Side-chain recognition between a minibinder and deoxyribose-phosphate aldolase

The target is deoxyribose-phosphate aldolase from Saprospiraceae, represented by a sequence that may be a single domain of the enzyme.

Target sequence: MELNNYIEYTLLKPNTTKLDIKELCREAMEHNFSGVCVPPFYVHTAAKLLEETNIKVITTIGYPMGYHAIPVKVEEAKRAIDEGVDEIEMMVNIAAVKDSNWSHVKNDIASVTTAAHLKGKKIKVILETSLLTVEEIKQLCAICCDIEVDCIKNATGVNGGRATIEMILLLKEEAKGIKIVAAGGVHTRAFALELIEAGVDKLGTSEGVQLLQ

The site under study is a mostly helical surface drawn from target residues 71 to 78 and 103 to 119, with Glu148 on a nearby loop. The starting design is a 94-residue minibinder that cannot be placed on the target with confidence.

Starting sequence: GAEALVERLRGSARLYRPARAVTRDVRAGMRRARGAGSAERRRIRREIQDLRMDFLMAARLSDDWGEPYQDAVFALLKTLNRDANAVLDAPTND

All structures here are computer models, and all effects on binding are predicted from them rather than measured. Each variant is built from, and compared with, the best design so far, called the incumbent.

Introducing R60I into the binder greatly increases its predicted affinity for the target. Ile60, on the binder's third helix, rests against target Ile70 and Pro71. A branched hydrocarbon plausibly suits this nonpolar patch better than a long, charged arginine, although there is no reliable starting pose to show what Arg60 was doing. The variant becomes the incumbent.

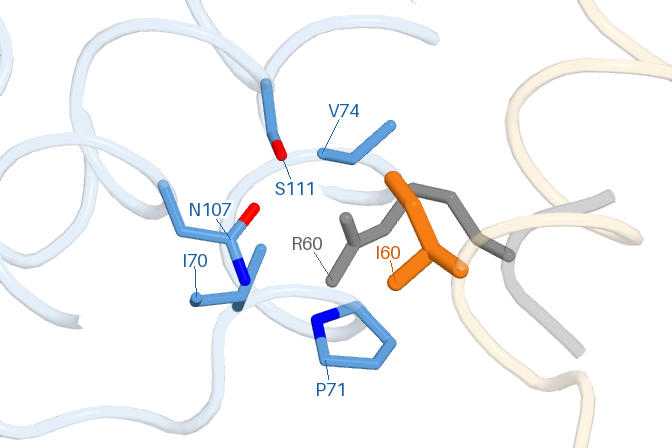
R60I is shown near target Ile70, Pro71 and Val74, with the old side chain in gray, the new one in orange and target residues in blue. Throughout, dashed lines are the polar contacts of just the one model drawn; only those that persist from model to model count as bonds in the text.

Checked in silico, M57L looks like an even trade. Met57, on the third helix, touches target Pro71, Val74 and Glu75, whereas leucine touches target Val74 and Lys78. One medium-sized nonpolar side chain apparently serves about as well as the other, and the incumbent stays.

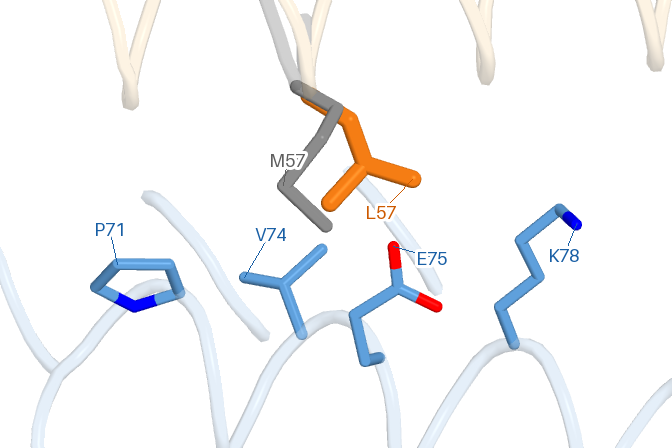
M57L is shown with target Pro71, Val74, Glu75 and Lys78.

For M57Y, the prediction is a regression from the incumbent. Tyrosine keeps methionine's contacts with target Val74 and Glu75 but loses Pro71. Since leucine also gives up Pro71 at no evident cost, the likelier difficulty is fitting a large, rigid ring here. Met57 is retained.

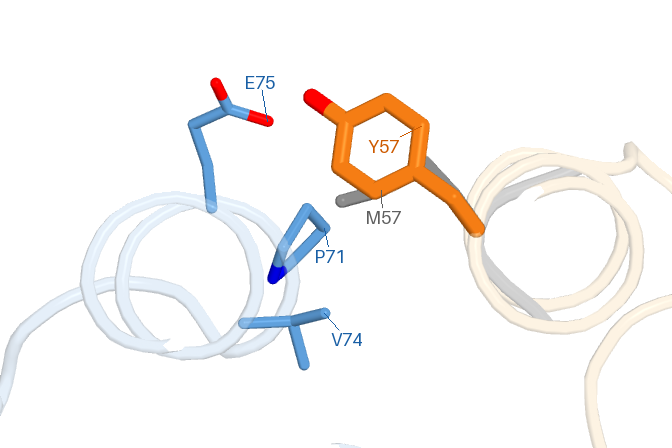
M57Y is shown with target Pro71, Val74 and Glu75.

Introducing R52M greatly increases the binder's predicted affinity. Arginine and methionine at this third-helix position both lie against target Leu118, so the contacts alone do not explain the gain. A neutral side chain may be the better neighbor for leucine because it brings no charge that must be partly stripped of water. R52M joins R60I in the incumbent.

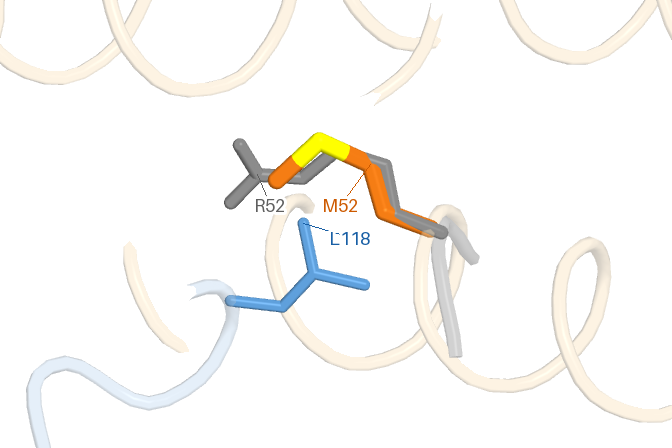
R52M is shown with target Leu118.

Checked in silico, N81D looks like a downgrade. Asn81, on the binder's fourth helix, forms a hydrogen bond to the backbone of target His117 and touches Leu118. Aspartate keeps only the Leu118 contact, and binder Gln70 also parts from target Asn107. Aspartate has nearly the shape of asparagine but lacks its amide hydrogens, which suggests that the target backbone needs a donor here. The replacement is dropped.

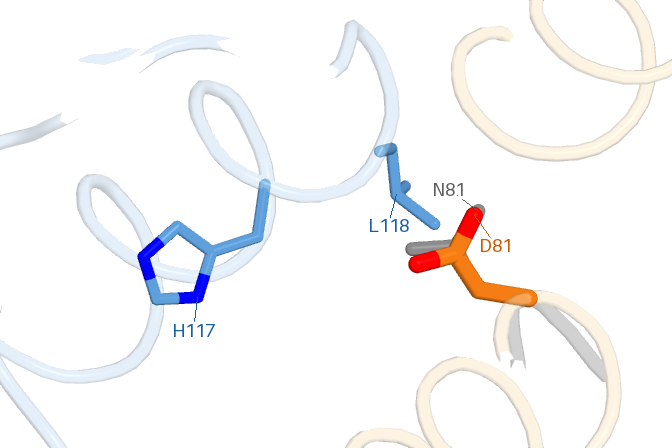
N81D is shown with target His117 and Leu118.

For K78G+N81Q, both on the fourth helix, the computed result is a step back from the incumbent. Glycine removes the salt bridge between binder Lys78 and target Glu148. Gln81 still touches target Leu118 and forms hydrogen bonds to the backbone of both His117 and Leu118. Binder Gln70 gains a hydrogen bond to target Asn107, and binder Phe74 reaches target Thr114. The lost ion pair, or glycine's tendency to loosen a helix, may outweigh these additions, but the two replacements cannot be judged separately. Neither is kept.

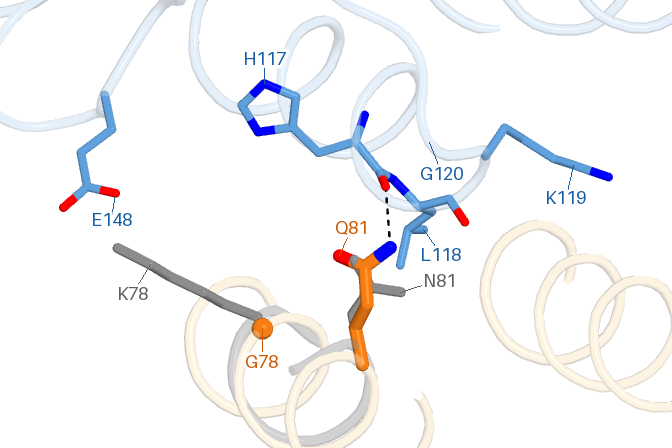
K78G+N81Q is shown with target His117, Leu118, Lys119 and Glu148.

Introducing L56A+W65M lowers the modelled affinity. Leu56, on the third helix, nestles against target Thr114, Ala115 and Leu118, while alanine only grazes Thr114 and Leu118. In the binder's loop, Trp65 lies against target Asn107, which methionine scarcely reaches. Reduced packing is the probable cost, despite new contacts from binder Ile60 to target Val74 and Ser111 and a salt bridge from binder Asp71 to target Lys106. The incumbent stands.

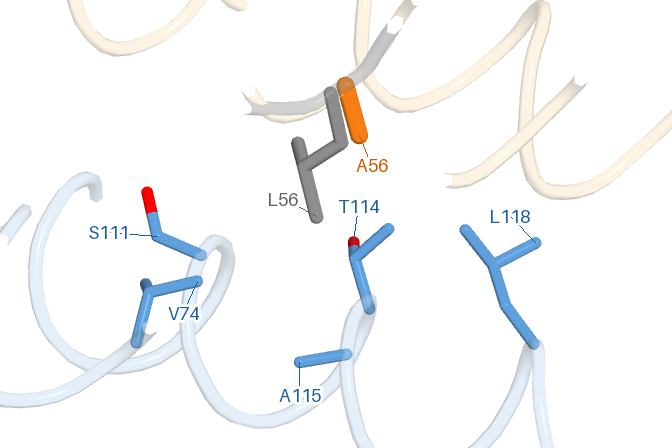
The L56A replacement of this pair is shown with target Thr114, Ala115 and Leu118.

Evaluated in silico, Q49W+K78N looks like a severe downgrade. Gln49, on the third helix, touches target Lys119, and tryptophan adds Leu118, but binder Leu56 loses its own hold on that leucine. Binder Asn78 gives up lysine's salt bridge to target Glu148 and merely brushes Thr114. Elsewhere, binder Met57 and Ile60 pick up target Pro71 and Ile70, respectively, and binder Gln70 trades packing for a hydrogen bond at target Asn107. Crowding by the indole and loss of the ion pair could both contribute. The pair is discarded.

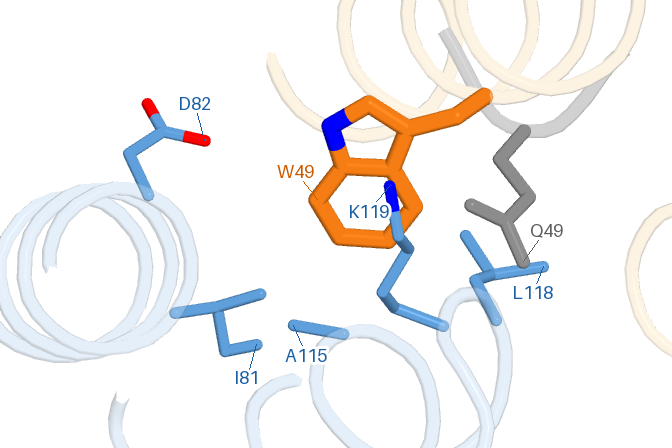
The Q49W replacement of this pair is shown with target Ile81, Asp82, Leu118 and Lys119.

For S38R, the prediction is essentially no change from the incumbent. Neither serine nor arginine makes a lasting contact with the target from this part of the third helix, so the added charge presumably has little to act on. Ser38 stays.

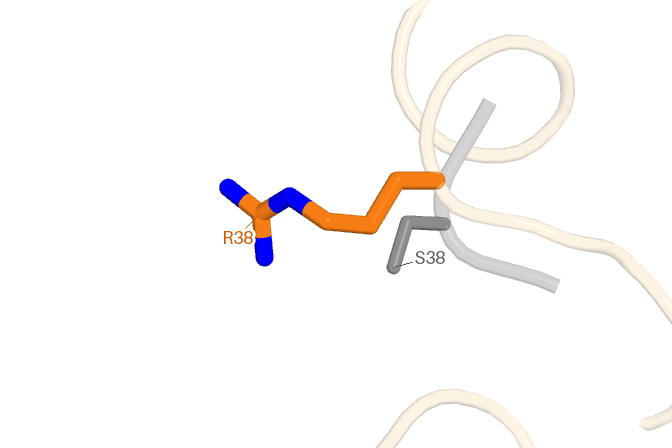
S38R is shown with no target residue close enough to be drawn.

Introducing L56A alone decreases the binder's predicted affinity. Leucine's packing against target Thr114, Ala115 and Leu118 shrinks to a glancing contact with Leu118. Because binder Trp65 is intact this time, shortening residue 56 is enough to impose a penalty, probably because a methyl group cannot span the gap to the target helix. Leu56 is retained.

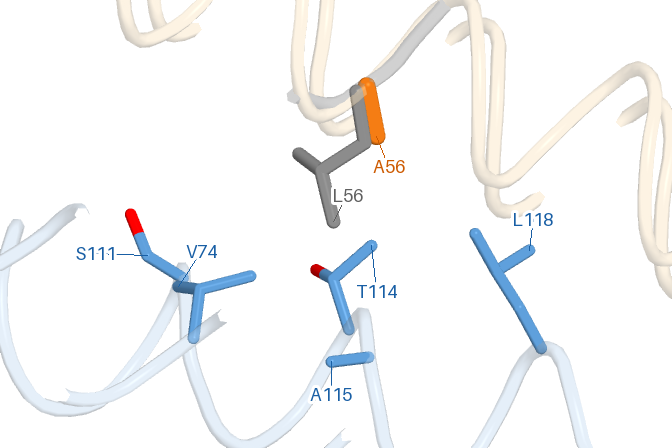
L56A is shown with target Val74, Ser111, Thr114, Ala115 and Leu118.

Checked in silico, F74P looks like a downgrade. Phe74, on the fourth helix, covers target Ala110 and Ser111, whose small side chains leave room for a ring. Proline reaches only Ala110. Binder Leu56 also loses target Leu118, while binder Ile60 gains target Val74. Besides offering less surface, proline lacks a backbone amide hydrogen and may distort the helix. It is not carried forward.

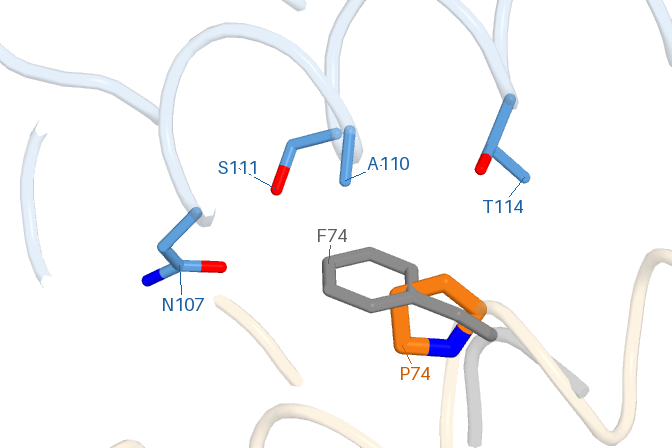
F74P is shown with target Asn107, Ala110, Ser111 and Thr114.

For M57L, now in a binder that carries Met52, the computed result is about level with the incumbent. Met57 here touches target Val74 and Glu75, and leucine keeps only Val74. Methionine's contact with the glutamate therefore seems to be worth little. The incumbent is unchanged.

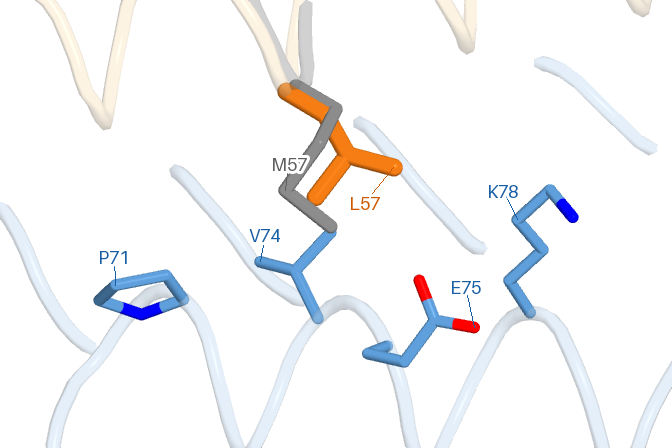
M57L is shown beside target Pro71, Val74, Glu75 and Lys78.

Introducing M53K sharply decreases the expected affinity. Met53, on the third helix, fits among target Lys78, Ala115 and Lys119, where it can exploit the hydrocarbon stems of the lysines. The new lysine keeps only the packing with target Lys78 and brings its positive charge close to Lys119. Repulsion and lost packing probably act together, and a new hydrogen bond from binder Glu67 to target Ser103 does not compensate. Met53 stays.

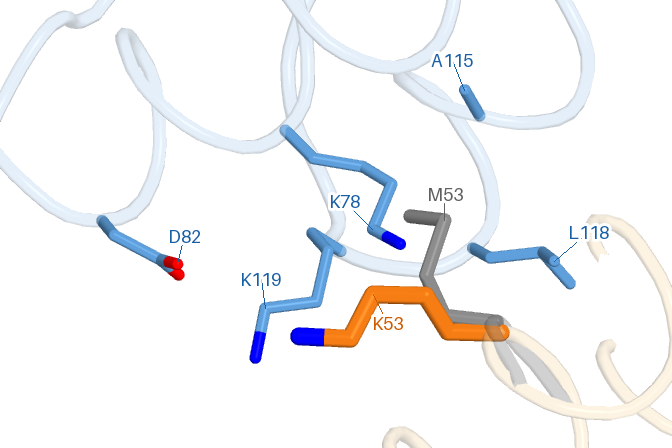
M53K is shown with target Lys78, Ala115, Leu118 and Lys119.

Examined in silico, N81F looks like a step down. Phenylalanine lies against target His117 and Leu118, but its ring cannot reproduce asparagine's hydrogen bond to the His117 backbone. Taken with N81D, this suggests that the polar link matters more here than added nonpolar surface. Asn81 is retained.

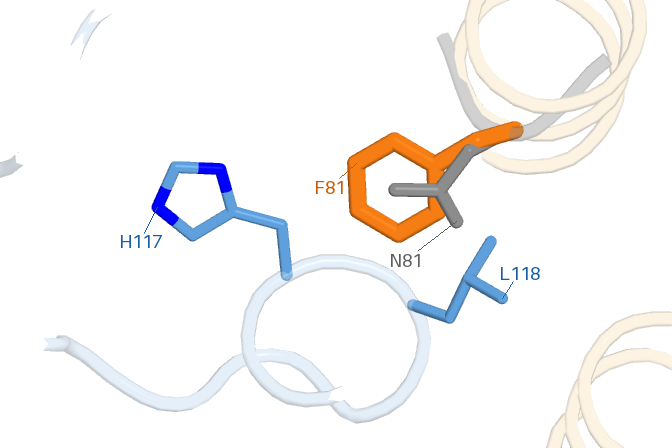
N81F is shown with target His117 and Leu118.

For Q49Y+M52K, the prediction is a regression from the incumbent. Tyrosine adds target Leu118 to glutamine's contact with Lys119, and lysine touches Leu118 as methionine did. Around them, binder Asp50 loses its salt bridge to target Lys119, binder Met53 shifts from Lys119 to Leu118, and binder Leu56 loses Leu118. Binder Gln70 gains a hydrogen bond to target Asn107. The ring may displace its neighbors, as suspected for tryptophan, and the return of positive charge to position 52 may also hurt. Their shares are unresolved, and neither replacement is kept.

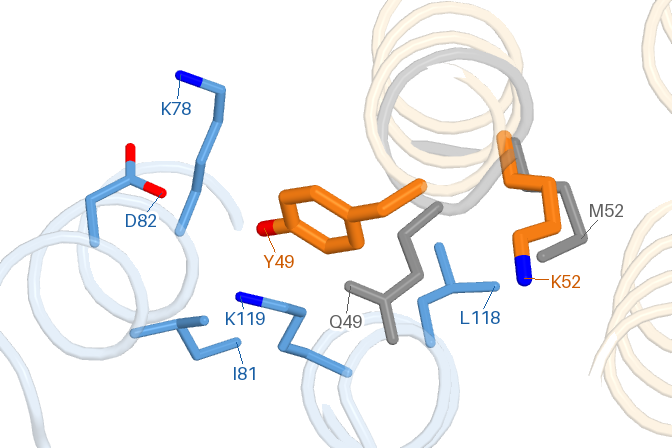
Q49Y+M52K is shown with target Lys78, Asp82, Leu118 and Lys119.

Introducing A58R leaves the predicted affinity about the same. Although position 58 adjoins interface residues on the third helix, neither side chain engages the target steadily. Successive helical residues point roughly 100 degrees apart, so this one probably faces away from the site. Ala58 stays.

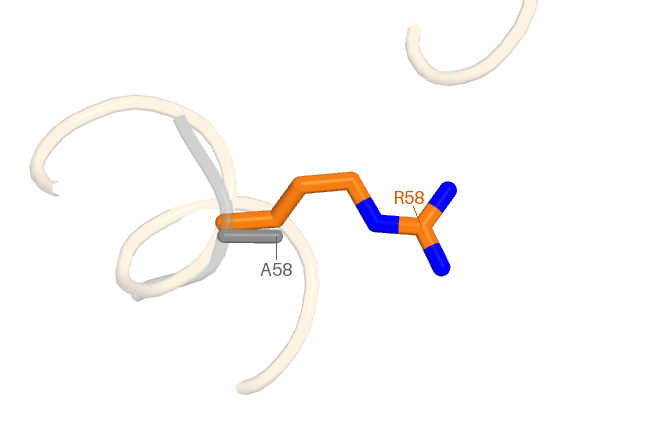
A58R is shown with no target residue near enough to appear.

Checked in silico, M57R+G66E looks like an upgrade. Where Met57 simply touched target Val74 and Glu75, arginine forms a salt bridge with Glu75 and lies along target Lys78, at the price of bringing two positive charges close. Binder Ile60 gains contact with target Val74. Position 66, in the binder's loop, has no persistent target partner as either glycine or glutamate. The salt bridge is an attractive explanation, but neither replacement is tested alone, so the gain belongs to the pair. Both are carried forward.

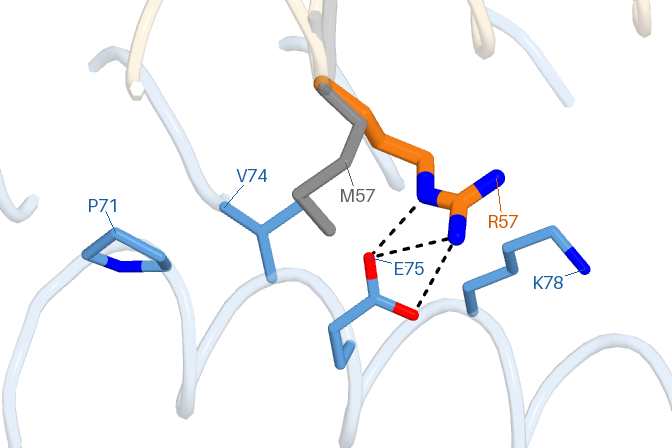
The M57R replacement of this pair is shown with target Pro71, Val74, Glu75 and Lys78.

The best design overall is R52M+M57R+R60I+G66E. It is predicted to bind far better than the starting design, and its interface is modelled with confidence.

Final sequence: GAEALVERLRGSARLYRPARAVTRDVRAGMRRARGAGSAERRRIRREIQDLMMDFLRAAILSDDWEEPYQDAVFALLKTLNRDANAVLDAPTND

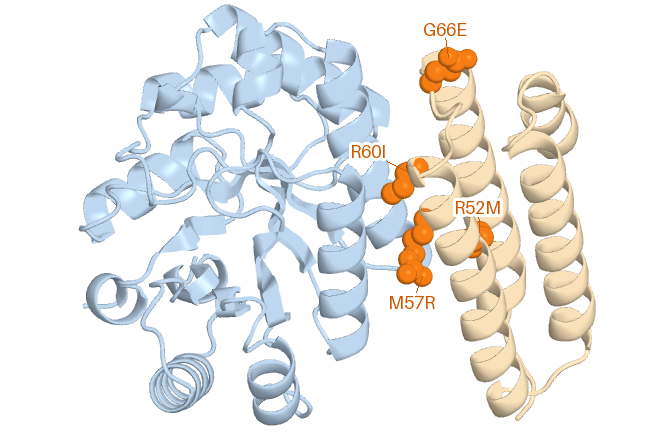
The whole final complex is shown with the target in pale blue, the binder in pale orange and the side chains that differ from the start as orange spheres.

The predictions favor a binder whose third helix presents a largely nonpolar face to this target. Ile60 and Leu61 cover target Pro71, with Ile60 also reaching Val74, while binder Met52, Met53 and Leu56 together cover target Thr114, Ala115 and Leu118. The largest predicted gains come from exchanging arginine for a nonpolar residue at positions 60 and 52. Position 53 is best served by an uncharged chain between the target's lysines, and position 56 by more reach than alanine offers. On the fourth helix, Phe74 supplies a broad ring over target Ala110 and Ser111, and Leu77 meets target Thr114 and Leu118.

Around this core, the predictions favor polar groups with specific partners. Binder Asn81 bonds to the backbone of target His117, and binder Trp65 to target Asn107. Binder Asp50, Arg57, Asp71 and Lys78 pair with target Lys119, Glu75, Lys106 and Glu148, respectively, although no variant isolates the worth of any one bridge. Arginine added away from the interface, at 38 or 58, brings no evident benefit. The choices to avoid in the binder are positive charge at 52, 53 or 60, alanine at 56, tyrosine at 57, proline at 74 and a side chain at 81 that cannot donate a hydrogen bond. On the weaker evidence of paired replacements, the predictions also disfavor a large aromatic ring at 49 and the loss of the binder's Lys78.